Biochemist: The site on this bacterial DUF721 domain-containing protein mixes greasy helical surface with charged side chains. How can a nanobody cover the one without burying the other unpaired?

The target is: MKSKRKKTKGFDSLSDILPNVINTFRHSPDEKLLQVFEIWNQAVGESVSQNAQPSAFKGRLLLVEVNSSVWMHQLQFLKEDIIRKINETMEEEVVEDIKFKIGTP

The starting nanobody is: QVQLVESGGGLVQPRGSLRLSCAASGFSIILSKVSWYRQAPGKEREMVSTIEVFFGSTNYSDSVKGRFTISRDNAKNTVYLHMNSLKPEDTAVYYCNADWGRRDPWGQGTQVTVSS

Co-folded model of the target and the binder:
Amino acid sequence: MKSKRKKTKGFDSLSDILPNVINTFRHSPDEKLLQVFEIWNQAVGESVSQNAQPSAFKGRLLLVEVNSSVWMHQLQFLKEDIIRKINETMEEEVVEDIKFKIGTP
Amino acid sequence: QVQLVESGGGLVQPRGSLRLSCAASGFSIILSKVSWYRQAPGKEREMVSTIEVFFGSTNYSDSVKGRFTISRDNAKNTVYLHMNSLKPEDTAVYYCNADWGRRDPWGQGTQVTVSS
């Protein structure tokens, strides 16, 4: 659900009371991973998404499984662009770095 | 300050050629799908061509297949539309668009006029 401009209310409000705790709770790694899964195809395009999938967050490190070393090399060159596009799509700095790992079929 | 700037439009004779440029600033288009659209006077905006920039997968509307070619130059953060065998019905303002985050930036457009 997308709130509009600062009209959010309710609970002890989401953003500023205890920034680290509130951000951790509202933006838990599991919830953020699901959100990244939802936008992944848009962020990297269909060709990449068929060959690479996010698998986990460790903090703000996104783990991405890739199906071949050729794709891993290509995606390493795109790492900063992928991070930027994810964060822009999420409207939040959710990913600081990506680690690519080859997944076996 | 995500921005796209189209350029390269102008007046050209029928069967002539023209190259439009769509240059991005404030973001990299390499992971984007960039599309060219056009809008002729009194008509709806229509898709002309699209490219997935990194992989080069392209698509074209039936009205331009075989005459137009979309391409990219990743080092210049730019997509091109090469228009050949131009016809008067190609006269329109041409716009590029990129899918970037939640804002799909559009340029201001560049006029292409094919005179008889």

Structural biologist: Every structure and outcome here is computed, not measured. Numbering runs sequentially along each chain, without an antibody scheme. Each trial alters the template, the best binder so far.

Biochemist: What about tryptophan 100 to lysine, in CDR3?

Structural biologist: The starting binder has no reliable placement, so Trp100 has no known partners. With lysine, it is predicted to bind worse. It remains unplaced, so contacts offer no explanation.

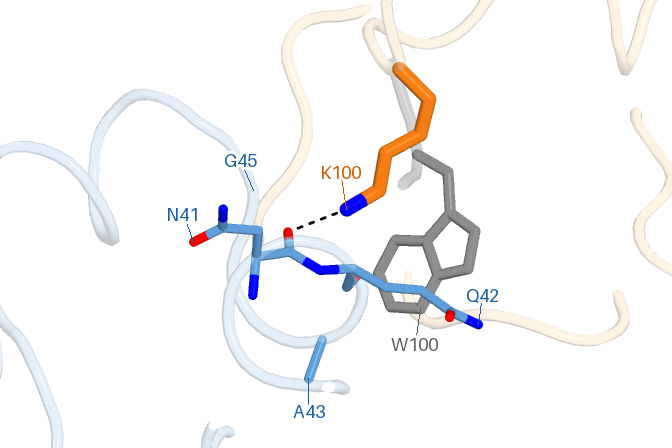
Tryptophan 100 to lysine near target Gln42 and Ala43, with the old side chain gray, the new one orange and target residues blue. The close-ups each come from a single predicted structure, whose polar contacts are dashed; the text counts only contacts that most of the models share.

Biochemist: And phenylalanine 54 to leucine, in CDR2?

Structural biologist: Phe54 likewise has no dependable contacts. Predicted affinity increases, and this becomes the template. The binder now settles with Leu54 against target Leu78, perhaps because a smaller, flexible hydrocarbon fits where a ring does not.

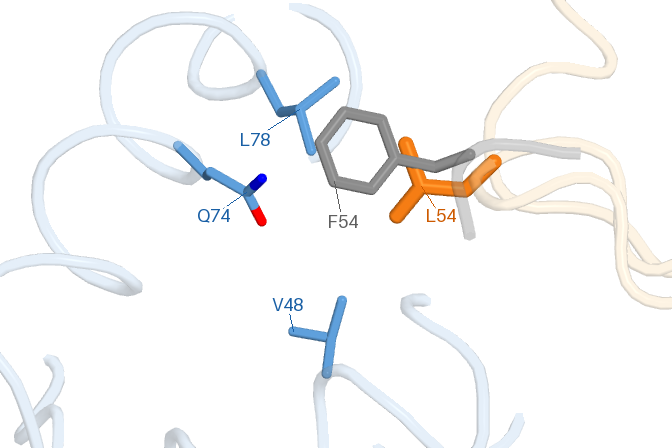
Phenylalanine 54 to leucine, with target Val48, Gln74 and Leu78.

Biochemist: Serine 32 to aspartate, together with tryptophan 100 to glutamate?

Structural biologist: Ser32, in CDR1, grazes target Lys85, while Trp100 lies against target Lys85 and Glu88. The modelled interaction gets weaker, and the placement becomes uncertain. Losing the ring or putting acid near Glu88 could hurt, but neither substitution is isolated.

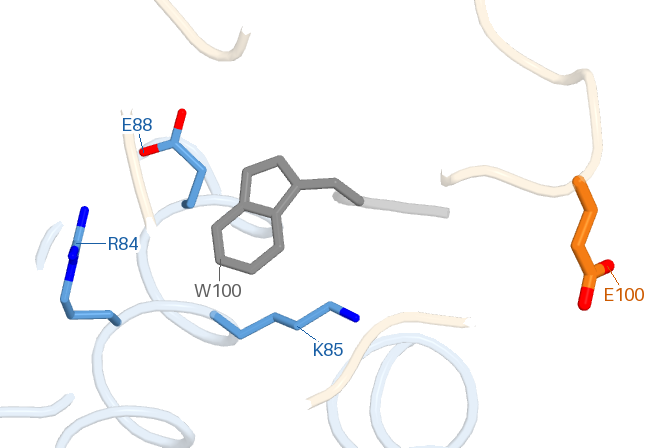
Tryptophan 100 to glutamate, with target Arg84, Lys85 and Glu88.

Biochemist: Phenylalanine 27 to tyrosine, plus glycine 101 to leucine?

Structural biologist: Phe27, in CDR1, brushes target Arg84, and the backbone of Gly101, in CDR3, hydrogen-bonds to target Gln42. This variant is far less likely to bind, by the model. No clear arrangement survives. The loop may need glycine's flexibility, though either substitution could be responsible.

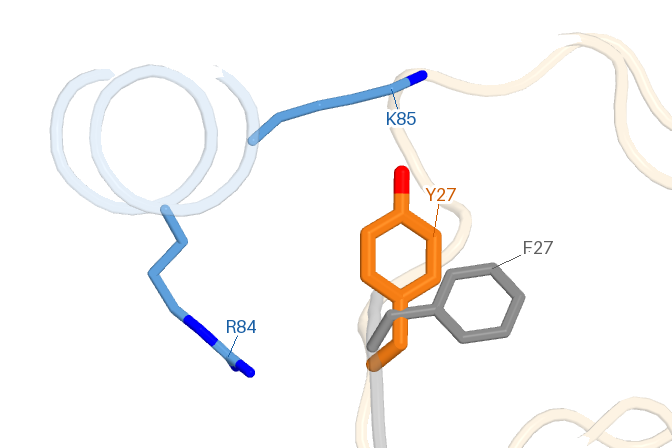
Phenylalanine 27 to tyrosine, with target Arg84 and Lys85.

Biochemist: What does valine 53 to proline do?

Structural biologist: Val53, in CDR2, makes no consistent contact with the target. Predicted affinity decreases sharply. The binder loses its defined position, possibly because proline restricts the backbone in a way this version of the loop cannot accommodate.

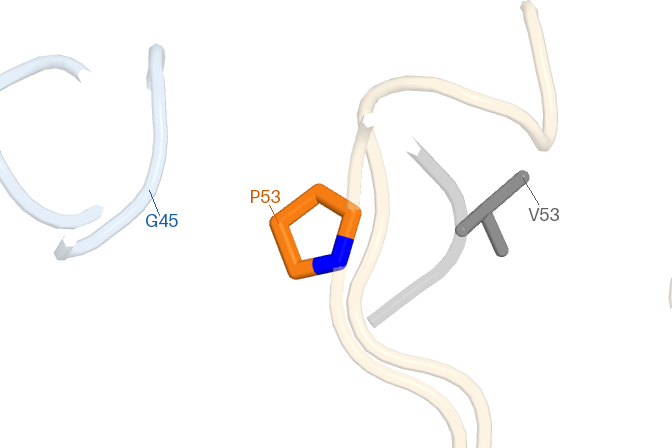
Valine 53 to proline, with target Gly45.

Biochemist: Serine 28 to asparagine, in CDR1?

Structural biologist: Ser28 just reaches target Asp81. Predicted affinity is essentially unchanged, so the template stays. Asn28 rests against Asp81 and hydrogen-bonds to it, and binder Glu52 gains a bond to target Ser47. However, binder Ile30 leaves Asp81, and binder Arg102 loses its bond to the backbone of target Thr89. The gains and losses may cancel.

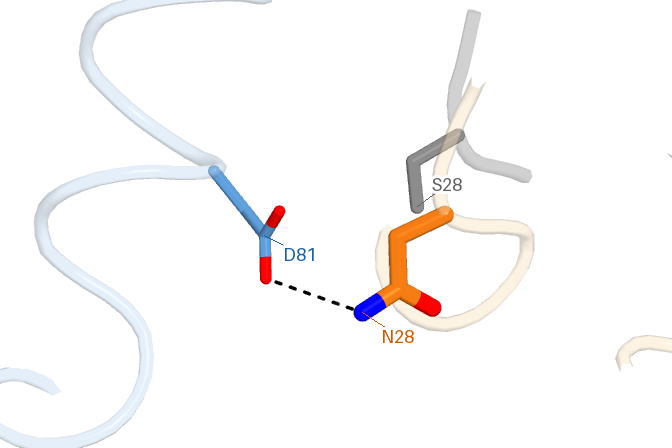
Serine 28 to asparagine, with target Asp81.

Biochemist: Leucine 31 to threonine, in the same loop?

Structural biologist: Leu31 sits against target Asp81, Ile82 and Lys85, and its backbone hydrogen-bonds to Lys85. The modelled interaction gets much weaker, with no trustworthy placement left. Shorter, polar threonine probably cannot fill leucine's space.

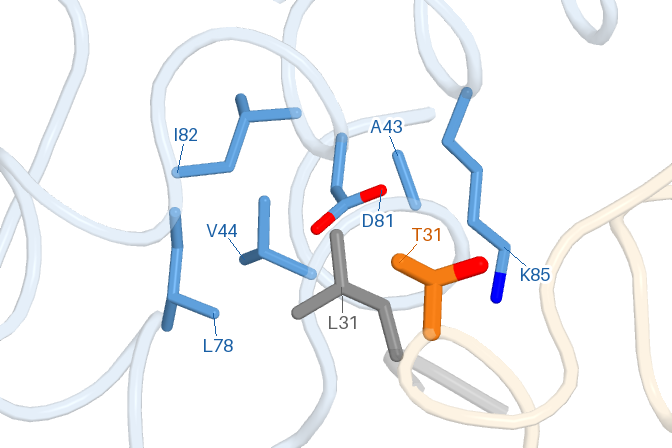
Leucine 31 to threonine, with target Asp81, Ile82 and Lys85.

Biochemist: Lysine 33 to tyrosine?

Structural biologist: Lys33, also in CDR1, has no regular partner on the target. The variant is more likely to bind, by the model, and becomes the template. Tyr33 hydrogen-bonds to the backbone of target Glu46, and binder Glu52 gains a bond to target Ser47. The rigid ring plausibly holds a polar group in place better than a mobile lysine does.

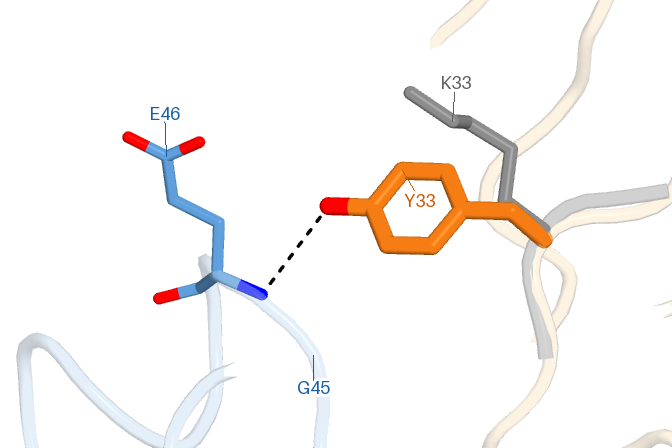
Lysine 33 to tyrosine, with target Gly45 and Glu46.

Biochemist: Leucine 31 to tryptophan, combined with glutamate 52 to tyrosine?

Structural biologist: Leu31 contacts target Asp81 and Ile82, keeping its backbone bond to Lys85. Glu52, in CDR2, hydrogen-bonds to both the side chain and backbone of target Ser47. The pair is predicted to bind far worse, and its position is unresolved. Either ring might crowd the interface.

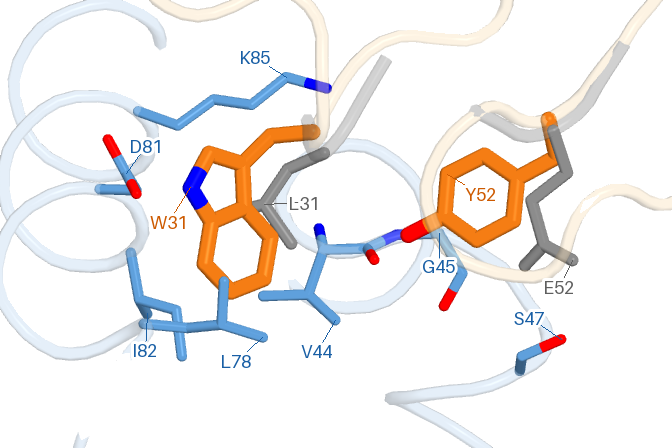
Leucine 31 to tryptophan and glutamate 52 to tyrosine, with target Ser47, Asp81, Ile82 and Lys85.

Biochemist: And glutamate 52 to tyrosine alone?

Structural biologist: Glu52 starts with those same bonds to target Ser47. Predicted affinity again decreases steeply, without a credible placement. A carboxylate can accept hydrogen bonds through two oxygens, which a bulky phenol probably cannot mimic. This substitution is damaging enough alone, so the previous trial says little about Trp31.

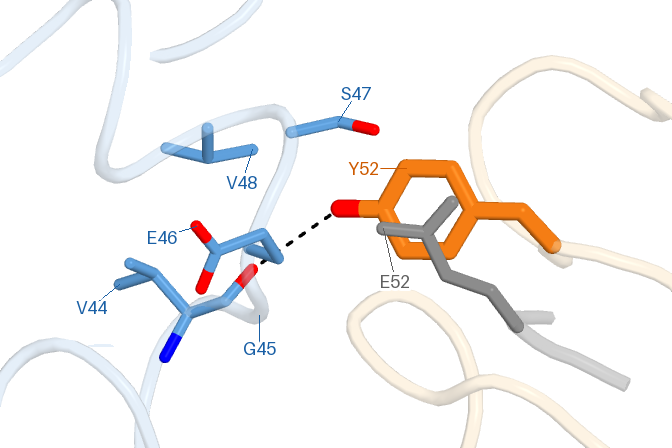
Glutamate 52 to tyrosine, with target Glu46, Ser47 and Val48.

Biochemist: Valine 53 to proline, now with phenylalanine 55 to aspartate?

Structural biologist: Val53 still lacks a steady partner, while Phe55, also in CDR2, leans on target Ser47 and Trp71. The modelled interaction gets much stronger, and both substitutions enter the template.

The binder shifts, laying Pro53 across target Ala43, Val44 and Gly45, while Asp55 stays against Trp71. The backbone of binder Gly26 now hydrogen-bonds to target Arg84, and binder Ser28 contacts and bonds to target Asp81. Binder Ile30 leaves Asp81, and binder Trp100 no longer presses on target Glu88.

Removing the phenyl ring may let proline seat itself. But Asp55 is untested alone, and the earlier proline variant also lacked Tyr33, so neither substitution gets sole credit.

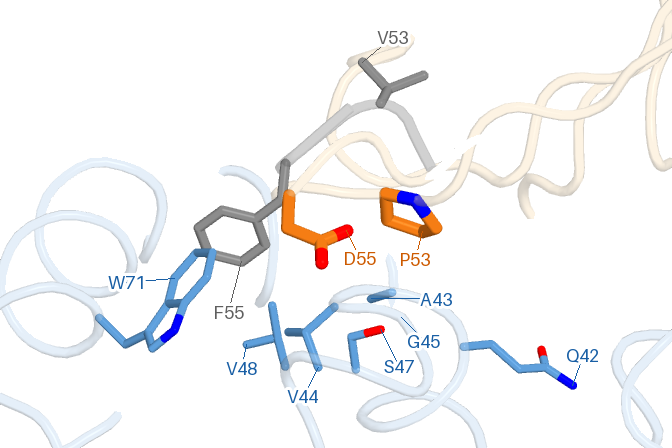
Valine 53 to proline and phenylalanine 55 to aspartate, with target Ala43, Val44, Gly45 and Trp71.

Biochemist: Leucine 54 to tyrosine?

Structural biologist: Leu54 nestles among target Val44, Val48 and Leu78. With tyrosine, the binder is predicted to bind much worse. Tyr54 contacts target Val48, Trp71 and Leu78 and hydrogen-bonds to Gln74, while binder Asp55 reaches target Ser47. But the binder moves: its Tyr33 loses target Gly45 and Glu46, and its Pro53 loses target Ala43. The ring seems to make new contacts by displacing its neighbours, consistent with leucine also outdoing phenylalanine here.

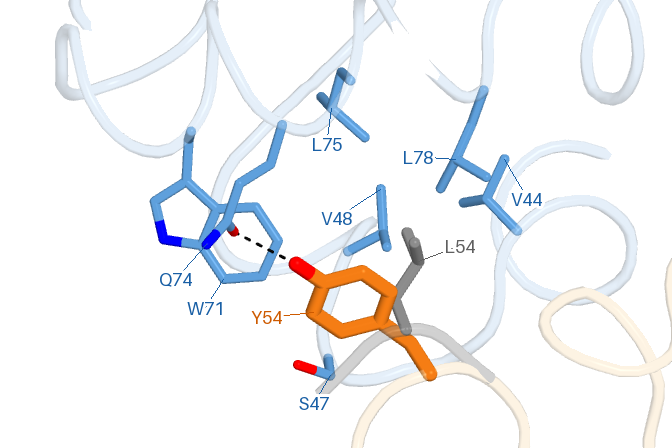
Leucine 54 to tyrosine, with target Val48, Trp71, Gln74 and Leu78.

Biochemist: Glycine 26 to tryptophan, in CDR1?

Structural biologist: Gly26 bonds through its backbone to target Arg84. The variant is much less likely to bind, by the model, and has no settled position. A large side chain may clash or disfavor the backbone shape that this bond needs.

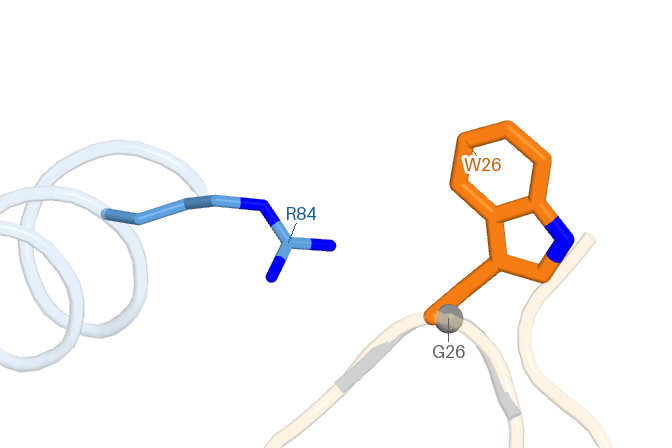
Glycine 26 to tryptophan, with target Arg84.

Biochemist: Leucine 31 to isoleucine?

Structural biologist: Leu31 still touches target Asp81 and Ile82, its backbone bonded to Lys85. Predicted affinity decreases greatly, and the placement turns unreliable. Isoleucine is as large and greasy as leucine but branches nearer the backbone, so shape probably matters.

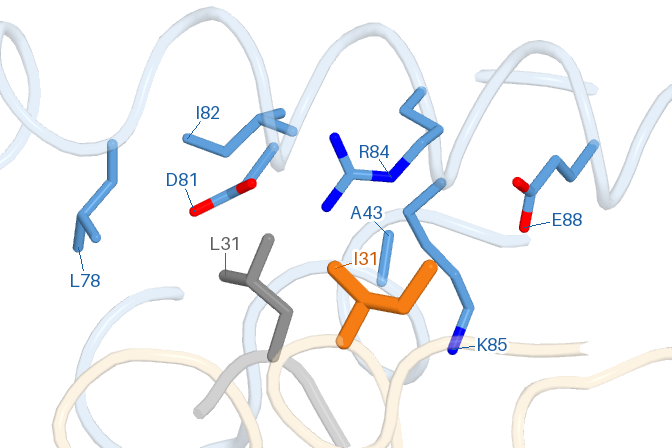
Leucine 31 to isoleucine, with target Asp81, Ile82 and Lys85.

Biochemist: Asparagine 97 to histidine, in CDR3?

Structural biologist: Asn97 only skims target Lys9. The modelled interaction stays about as strong, and the template is kept. His97 finds no lasting partner, and binder Leu54 loses contact with target Leu78. Position 97 appears peripheral.

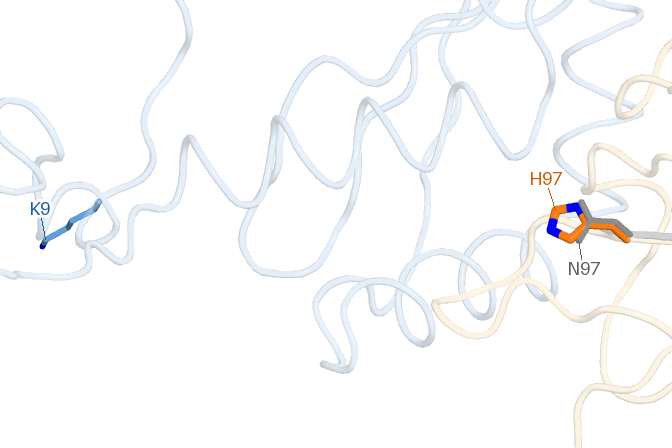
Asparagine 97 to histidine, with target Lys9.

Biochemist: Leucine 31 to tyrosine?

Structural biologist: Leu31 has the same partners, target Asp81, Ile82 and Lys85. The modelled interaction gets far weaker, leaving no convincing placement. Since smaller, differently branched and larger side chains all fare poorly, this spot probably fits leucine closely.

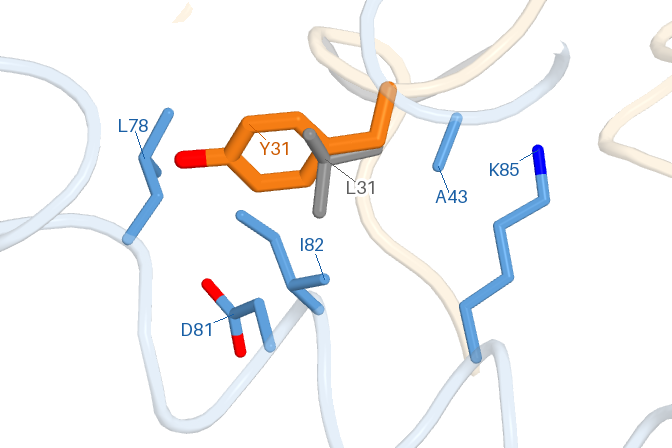
Leucine 31 to tyrosine, with target Asp81, Ile82 and Lys85.

Biochemist: Which design is best overall?

Structural biologist: The template carrying Tyr33, Pro53, Leu54 and Asp55. It has a confidently modelled interface and is predicted to bind far better than the start.

Its sequence is: QVQLVESGGGLVQPRGSLRLSCAASGFSIILSYVSWYRQAPGKEREMVSTIEPLDGSTNYSDSVKGRFTISRDNAKNTVYLHMNSLKPEDTAVYYCNADWGRRDPWGQGTQVTVSS

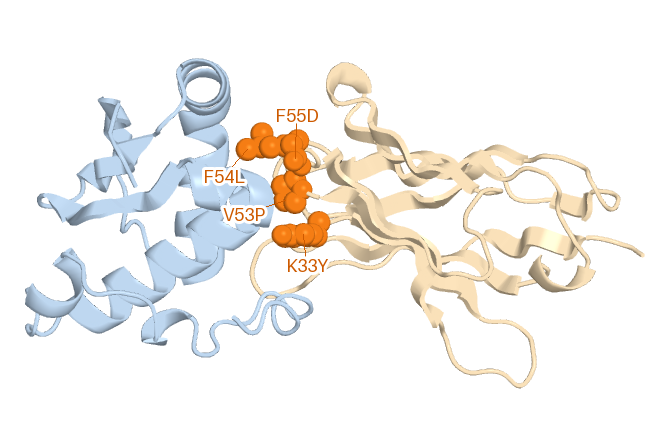
The final complex, with the target pale blue, the binder pale orange and side chains that differ from the start as orange spheres.

Biochemist: So what does this target want from a binder?

Structural biologist: The predictions favor closely fitting hydrocarbons: binder Leu31 against target Asp81 and Ile82, and binder Leu54 among target Val44, Val48 and Leu78. Binder Pro53 covers target Ala43 to Gly45, but is supported only alongside Asp55 and Tyr33.

Around these, they favor well-placed hydrogen bonds from binder to target: Tyr33 to the Glu46 backbone, Glu52 to Ser47, Ser28 to Asp81 and the Gly26 backbone to Arg84. In CDR3, Trp100 lies on target Arg84 and Lys85 and bonds to Glu88. Binder Asp99 and Arg102 form salt bridges with target Lys85 and Glu91, respectively, though no trial tests them.

The predictions argue against aromatic rings at binder positions 26, 31, 52 and 54, and against threonine or isoleucine at 31. They also disfavor new contacts that pull the neighbouring loop away from the target.